# Substitutions in a nanobody against a BppU family baseplate protein

A lysine on one strand of the target lies at the heart of this binding site. The starting nanobody surrounds it, laying nonpolar side chains against it and reaching it with hydrogen bonds from CDR3. The target is a BppU family phage baseplate upper protein from Peptostreptococcaceae.

Target sequence: MFKNNLLRIFTIDVDMKTIGKNINTKALFNTKDYKTSILKFNLSMDNKPLDISNCKVIVRILKGNKDKVEIEGKILDAENGVVIVGLNKRALECIGENWVELLVQYNEQKLYSPRMYYTVSNNIYGKGDA

Starting nanobody: QVQLVESGGGLVQAGGSLRLSCAASGFSFENSLMWWYRQAPGKEREWVAAILWADGSTWYADSVKGRFTISRDNAKNTVYLQMNSLKPEDTAVYYCNVVPDIYSETNNDYWGQGTQVTVSA

All structures and binding effects described here are predicted by computation, and none is measured. Numbering is sequential along each chain and follows no antibody scheme.

The lysine is target Lys74, met by binder Leu33, Val99, Ser104 and Asn107. CDR3 also pairs its backbone with target Glu72 and Gly86, while binder Trp47 and Trp59 cover the stretch around target Asp77. Each mutant is built from and compared with the current lead, initially this starting design.

## p.Tyr103Phe

With p.Tyr103Phe in CDR3, the modelled interaction gets stronger. Tyrosine hydrogen-bonds to the backbone of target Lys35. Phenylalanine gives up that bond and the contacts with target Leu87 and Asn88, but stays against Lys35, Ile38 and Gly86 and adds Leu7, Thr36 and Ser37. The ring probably settles better without a hydroxyl to accommodate. This mutant becomes the current lead.

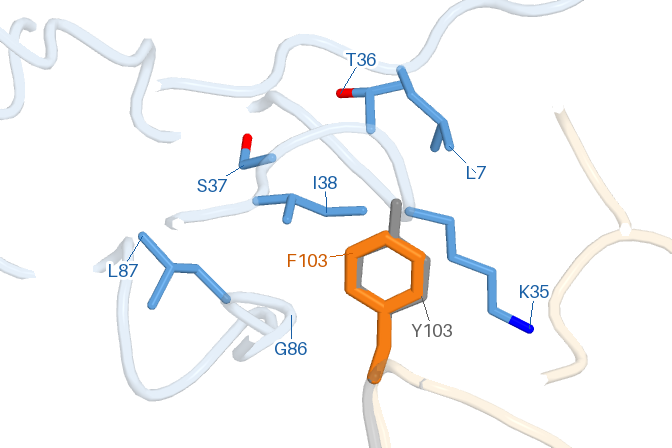
Binder p.Tyr103Phe, old side chain gray and new orange, with target residues including Leu7, Lys35 and Ile38 in blue. Dashes in these pictures mark polar contacts in a single prediction; some don't hold up in repeat predictions, and the text doesn't count them.

## p.Leu33Tyr/p.Asp101Glu/p.Phe103Met/p.Ser104Gln

Combining p.Leu33Tyr/p.Asp101Glu/p.Phe103Met/p.Ser104Gln makes the modelled interaction much weaker. In the current lead, binder Leu33 and Ser104 contact target Lys74, Asp101 forms a salt bridge with target Lys35, and Phe103 lies against target Ile38. Larger side chains may crowd Lys74, but the mutant has no reliable pose and no single substitution can be blamed.

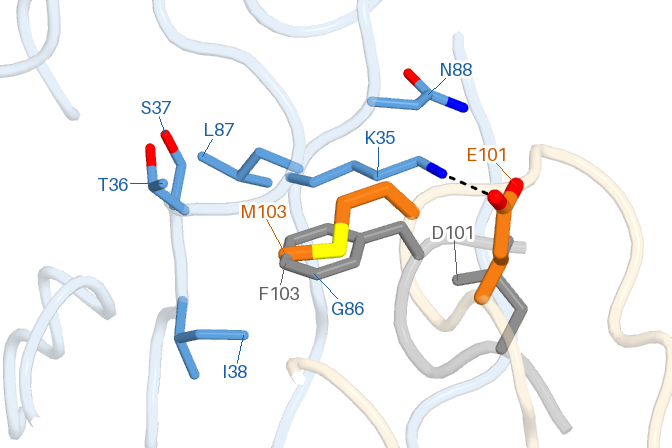
Binder p.Phe103Met and p.Asp101Glu beside target Lys35, Ile38 and Gly86.

## p.Ser57Thr

The modelled interaction weakens with p.Ser57Thr in CDR2. Neither residue touches the target consistently. Elsewhere, binder Trp47 loses its packing against target Ala78, but the contacts do not explain how an added methyl group produces this result.

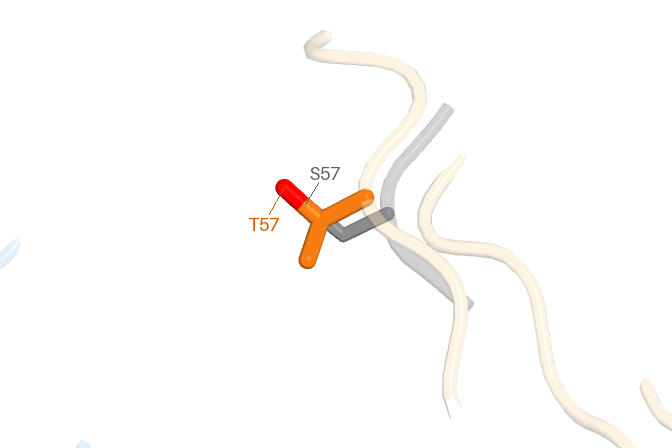
Binder p.Ser57Thr, with no target residue near enough to draw.

## p.Ala54Gly/p.Ile102Gly

The pair p.Ala54Gly/p.Ile102Gly strengthens the modelled interaction. Binder Ala54 in CDR2 rests on target Leu7, and Ile102 in CDR3 rests on target Ile84 while pairing with the Gly86 backbone. The glycines only graze the target, and the salt bridge from binder Asp101 disappears. However, binder Trp53 now lies across target Leu7, Ile38 and Ile84, suggesting that trimming nearby side chains admits its large ring to this hydrophobic patch. Both glycines are carried forward.

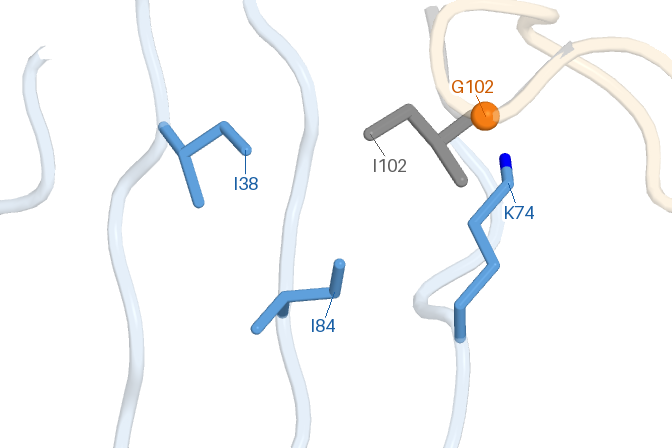
Binder p.Ile102Gly with target Ile38, Lys74 and Ile84.

## p.Gly102Ile

On reverting one glycine through p.Gly102Ile, the modelled interaction gets weaker. Isoleucine contacts target Ile38 and Ile84 and restores the backbone bond to Gly86, yet binder Trp53 loses target Leu7 and Ile38. In this background, the two side chains appear to compete for one patch. The current lead keeps Gly102.

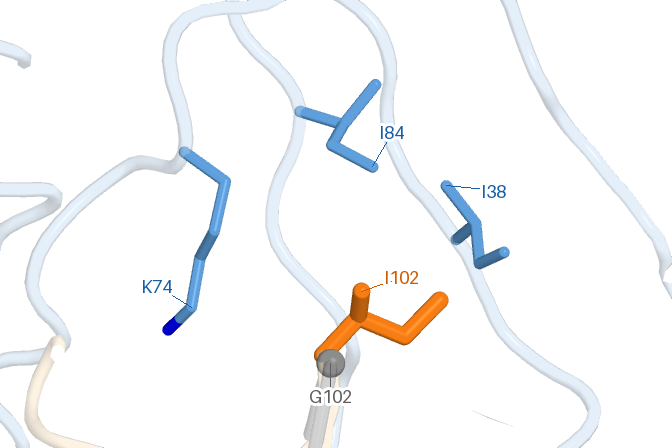
Binder p.Gly102Ile with target Ile38, Lys74 and Ile84.

## p.Asp55His/p.Asp101Asn

A weaker modelled interaction follows p.Asp55His/p.Asp101Asn. Both binder aspartates are peripheral, Asp55 near target Asn5 and Leu7, and Asp101 near target Lys35 and Lys74. Their replacements touch even less. Losing negative charge near the lysines could matter, although the two effects cannot be separated.

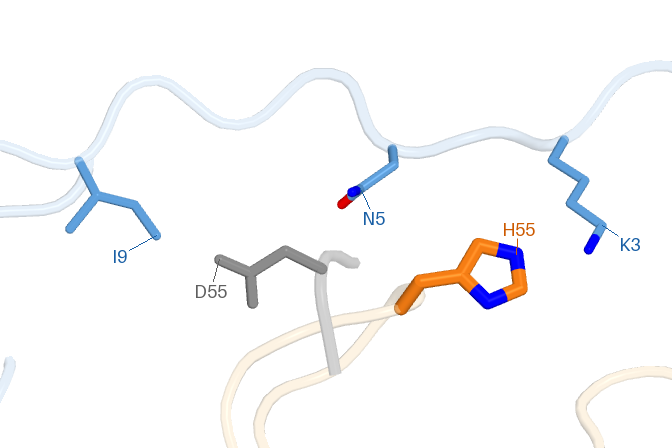
Binder p.Asp55His near target Lys3, Asn5 and Ile9.

## p.Asn31Ser/p.Leu33Phe/p.Leu52Glu/p.Phe103Tyr

With p.Asn31Ser/p.Leu33Phe/p.Leu52Glu/p.Phe103Tyr, the modelled interaction becomes far weaker. No dependable pose emerges. In the current lead, binder Leu33 and Phe103 pack against the target, while Asn31 and Leu52 only brush it. Placing the charge of Glu52 near target Leu7, Ile9 and Ile84 is one plausible cost among several.

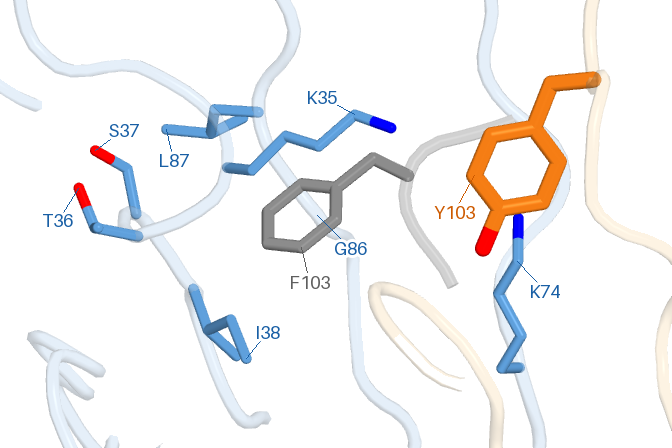
Binder p.Phe103Tyr, laid onto the earlier design's pose, with target Lys35, Ile38 and Gly86.

## p.Leu52Asn

Alone, p.Leu52Asn in CDR2 weakens the modelled interaction sharply. Leucine makes only glancing contact with target Leu7, Ile9 and Ile84, yet the asparagine mutant cannot be placed with confidence. A polar amide may suit these nonpolar surroundings poorly, or leucine may support the loop that presents binder Trp53.

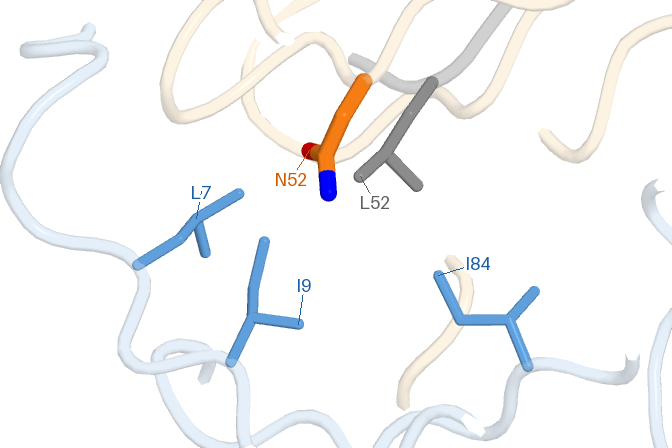
Binder p.Leu52Asn near target Leu7, Ile9 and Ile84.

## p.Trp53Val/p.Asn107Glu

The modelled interaction gets much weaker with p.Trp53Val/p.Asn107Glu. Without a trustworthy pose, only the old contacts offer clues. Valine is probably too small to span target Leu7, Ile38 and Ile84 as tryptophan does. Glutamate would replace an amide bonded to target Gly73 and Lys74 with a negative charge beside Glu72. Either could be costly.

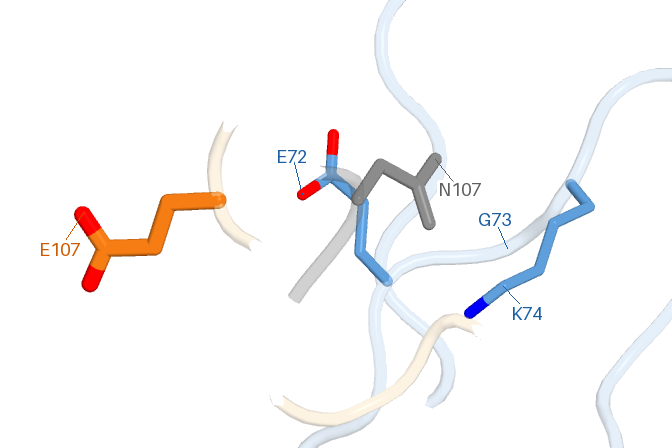
Binder p.Asn107Glu, laid onto the earlier design's pose, with target Glu72, Gly73 and Lys74.

## p.Glu30Ser

After p.Glu30Ser in CDR1, the modelled interaction is essentially unchanged. Glutamate only skims target Asn4, and serine finds no lasting partner, as might be expected at the rim of an interface. Glu30 stays in the current lead.

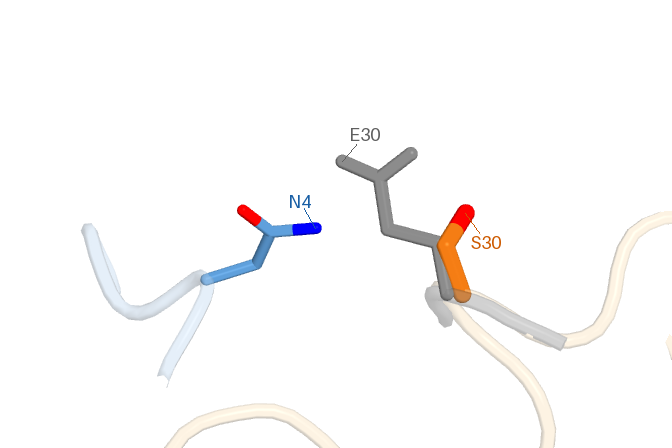
Binder p.Glu30Ser near target Asn4.

## p.Trp35Tyr/p.Asp55Gly/p.Thr58Ala/p.Gly102Ile

Together, p.Trp35Tyr/p.Asp55Gly/p.Thr58Ala/p.Gly102Ile make the modelled interaction stronger. Binder Tyr35 preserves the hydrogen bond that tryptophan makes to the backbone of target Ile75, while Gly55 and Ala58 in CDR2 have no stable contacts. Binder Ile102 pairs with the target Gly86 backbone and packs against Phe2 and Ile38. Binder Glu30 and Asn31 also engage the target's N-terminus.

This time binder Trp53 keeps its patch alongside Ile102. The accompanying substitutions may let the loops accommodate both, though none can be credited individually. All four enter the current lead.

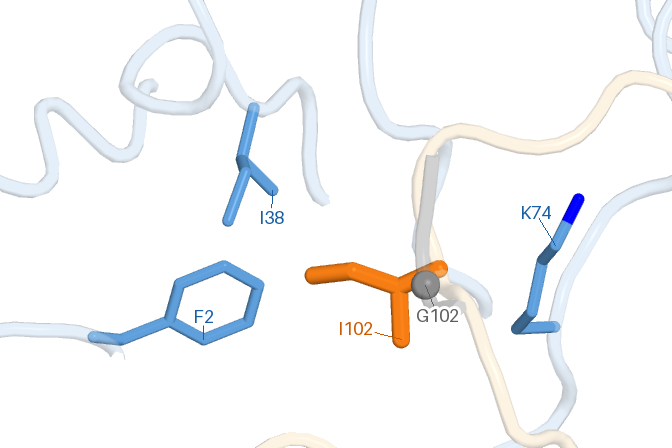
Binder p.Gly102Ile with target Phe2, Ile38 and Lys74.

## p.Leu52Pro/p.Trp53Gln/p.Trp59Leu/p.Ile102Leu

The set p.Leu52Pro/p.Trp53Gln/p.Trp59Leu/p.Ile102Leu gives a weaker modelled interaction. The pose shifts: binder Pro52 leaves target Leu76, Leu59 scarcely reaches it, and Gln53 retains only target Leu7 from the tryptophan's broad footprint. Binder Leu102 keeps the backbone bond to target Gly86. New contacts from binder Tyr35 and Tyr37 apparently cannot offset the lost packing.

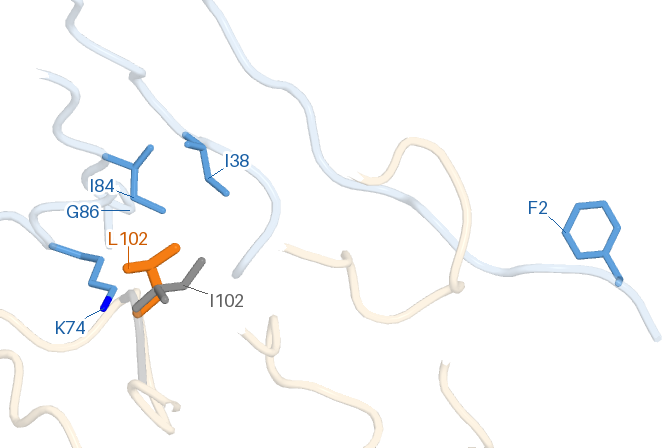
Binder p.Ile102Leu among target Phe2, Ile38, Ile84 and Gly86.

## p.Asn31Leu

The modelled interaction holds about level with p.Asn31Leu in CDR1. Asparagine touches target Met1 and Phe2 and hydrogen-bonds to the Phe2 backbone, whereas leucine lies against Phe2, Leu7 and Lys35. Binder Asp101 regains its salt bridge, but Trp53 loses target Phe2. Gains and losses seem to cancel, and Asn31 is retained.

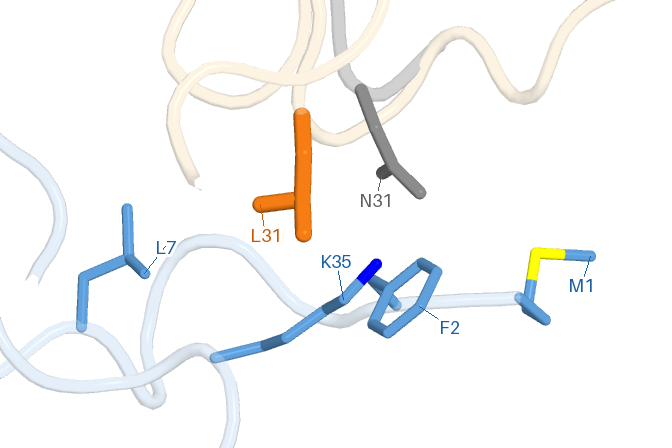
Binder p.Asn31Leu with target Met1, Phe2, Leu7 and Lys35.

## p.Phe103Tyr

Restoring the hydroxyl through p.Phe103Tyr weakens the modelled interaction. Tyrosine gains hydrogen bonds to the backbone of target Lys35 and Thr36 but loses phenylalanine's packing against Phe2 and Ile38. Binder CDR1 also lets go of target Met1. As in the first mutant, nonpolar fit here seems worth more than added hydrogen bonds.

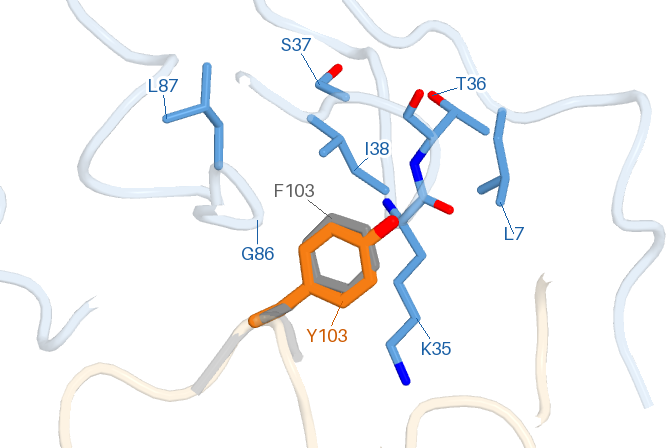
Binder p.Phe103Tyr beside target Lys35, Thr36, Ile38 and Gly86.

## p.Asn31Ile/p.Ala50Trp/p.Ile102Tyr/p.Phe103Tyr

Under p.Asn31Ile/p.Ala50Trp/p.Ile102Tyr/p.Phe103Tyr, the modelled interaction gets far weaker. The mutant has no reliable placement. Large rings replace binder Ala50, near target Leu76, and Ile102, against target Phe2 and Ile38, so crowding is plausible. The set also removes the Asn31 amide and includes Tyr103, which is unfavorable alone.

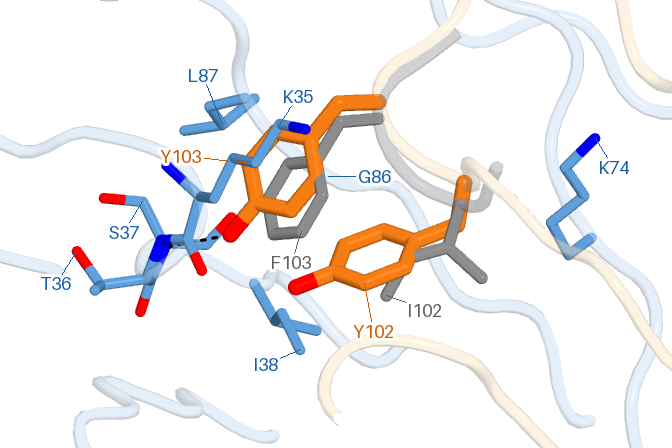
Binder p.Phe103Tyr and p.Ile102Tyr with target Lys35, Ile38, Lys74 and Gly86.

## p.Asn107Val

The CDR3 substitution p.Asn107Val greatly weakens the modelled interaction. Valine keeps the backbone bond to target Glu72 and still rests against Glu72 and Lys74. It cannot reproduce the amide's hydrogen bonds to those residues and to the Gly73 backbone. This polar stretch appears to need a side chain that both donates and accepts hydrogen bonds.

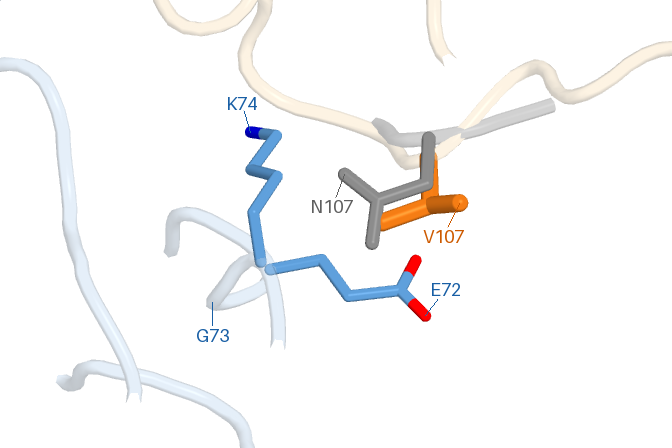
Binder p.Asn107Val against target Glu72, Gly73 and Lys74.

## p.Tyr35Phe

Removing a hydroxyl with p.Tyr35Phe leaves the modelled interaction much weaker. Phenylalanine contacts target Leu76 but cannot hydrogen-bond to the Ile75 backbone, and CDR1 loses its hold on target Met1. Tryptophan and tyrosine both supply the Ile75 bond, so a donor is probably what binder position 35 needs. The same chemical change is favorable at position 103, showing how a hydroxyl's value depends on its surroundings.

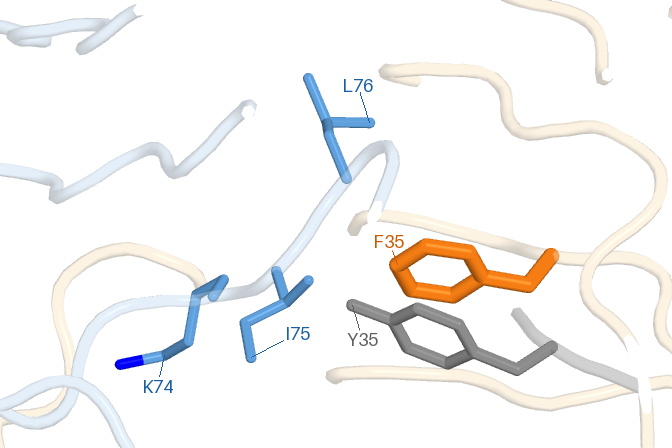
Binder p.Tyr35Phe beside target Lys74, Ile75 and Leu76.

## p.Asn31Phe/p.Phe103Asn

A far weaker modelled interaction results from p.Asn31Phe/p.Phe103Asn. Binder Phe31 packs against target Phe2 and Lys35 but lacks asparagine's bond to the Phe2 backbone. Binder Asn103 abandons target Phe2 and Ile38 and only grazes Lys35 and Gly86. Since position 31 tolerates leucine, losing the ring at 103 is the likelier cause, though it is not isolated.

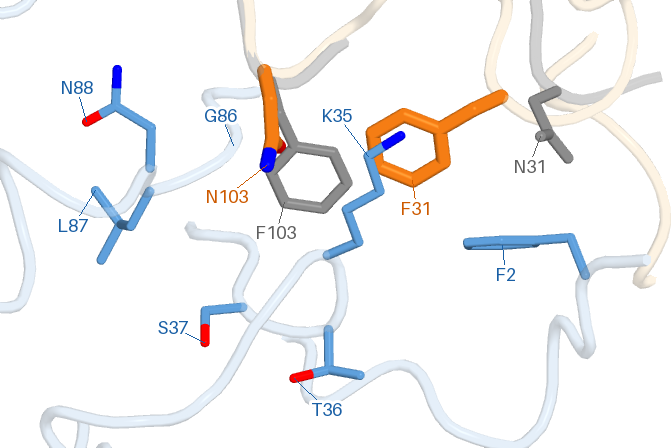
Binder p.Phe103Asn and p.Asn31Phe with target Phe2, Lys35, Gly86 and Asn88.

## The design carrying p.Trp35Tyr/p.Ala54Gly/p.Asp55Gly/p.Thr58Ala/p.Tyr103Phe

The best design overall carries these five substitutions, with position 102 back at its original isoleucine. Its modelled interaction is much stronger than that of the starting nanobody, and its interface is predicted with confidence.

Final nanobody: QVQLVESGGGLVQAGGSLRLSCAASGFSFENSLMYWYRQAPGKEREWVAAILWGGGSAWYADSVKGRFTISRDNAKNTVYLQMNSLKPEDTAVYYCNVVPDIFSETNNDYWGQGTQVTVSA

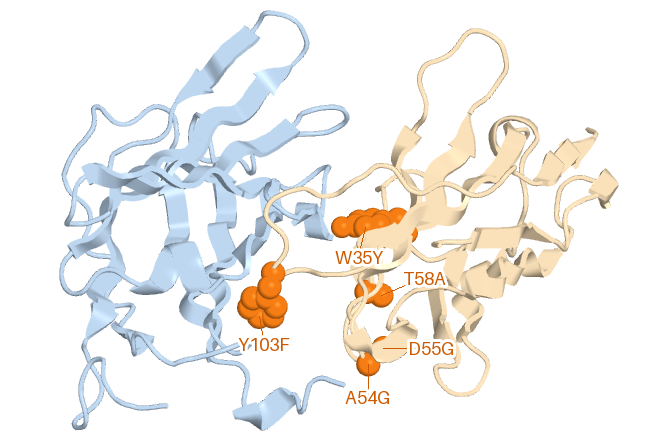
The whole final complex, target pale blue and binder pale orange, with side chains that differ from the start as orange spheres.

## What this target wants from a binder

Along target Glu72 to Ile75, the predictions favor specific hydrogen bonds, from an amide at binder position 107 and an aromatic donor at 35. On the hydrophobic surface formed by target Phe2, Leu7, Ile38 and Ile84, they favor binder Trp53 and Phe103, with leucine kept at 52. Position 102 depends on context: glycine is preferred when isoleucine displaces Trp53, but the best design, with glycines at 54 and 55, fits both large side chains.

Binder Leu33 and Val99 against target Lys74, Trp47 and Trp59 over target Asp77, and Glu105 paired with target Arg90 also carry the modelled interface, although none is tested alone. Binder positions 30 and 31 tolerate the single substitutions tried.

The predictions disfavor removing the hydrogen-bonding groups at 35 or 107, placing a polar residue at 52, and adding a hydroxyl at 103. Less certainly, because the evidence comes from combined substitutions, they also disfavor shrinking the rings at 53 or 103 and introducing bulky rings at 33, 50 or 102.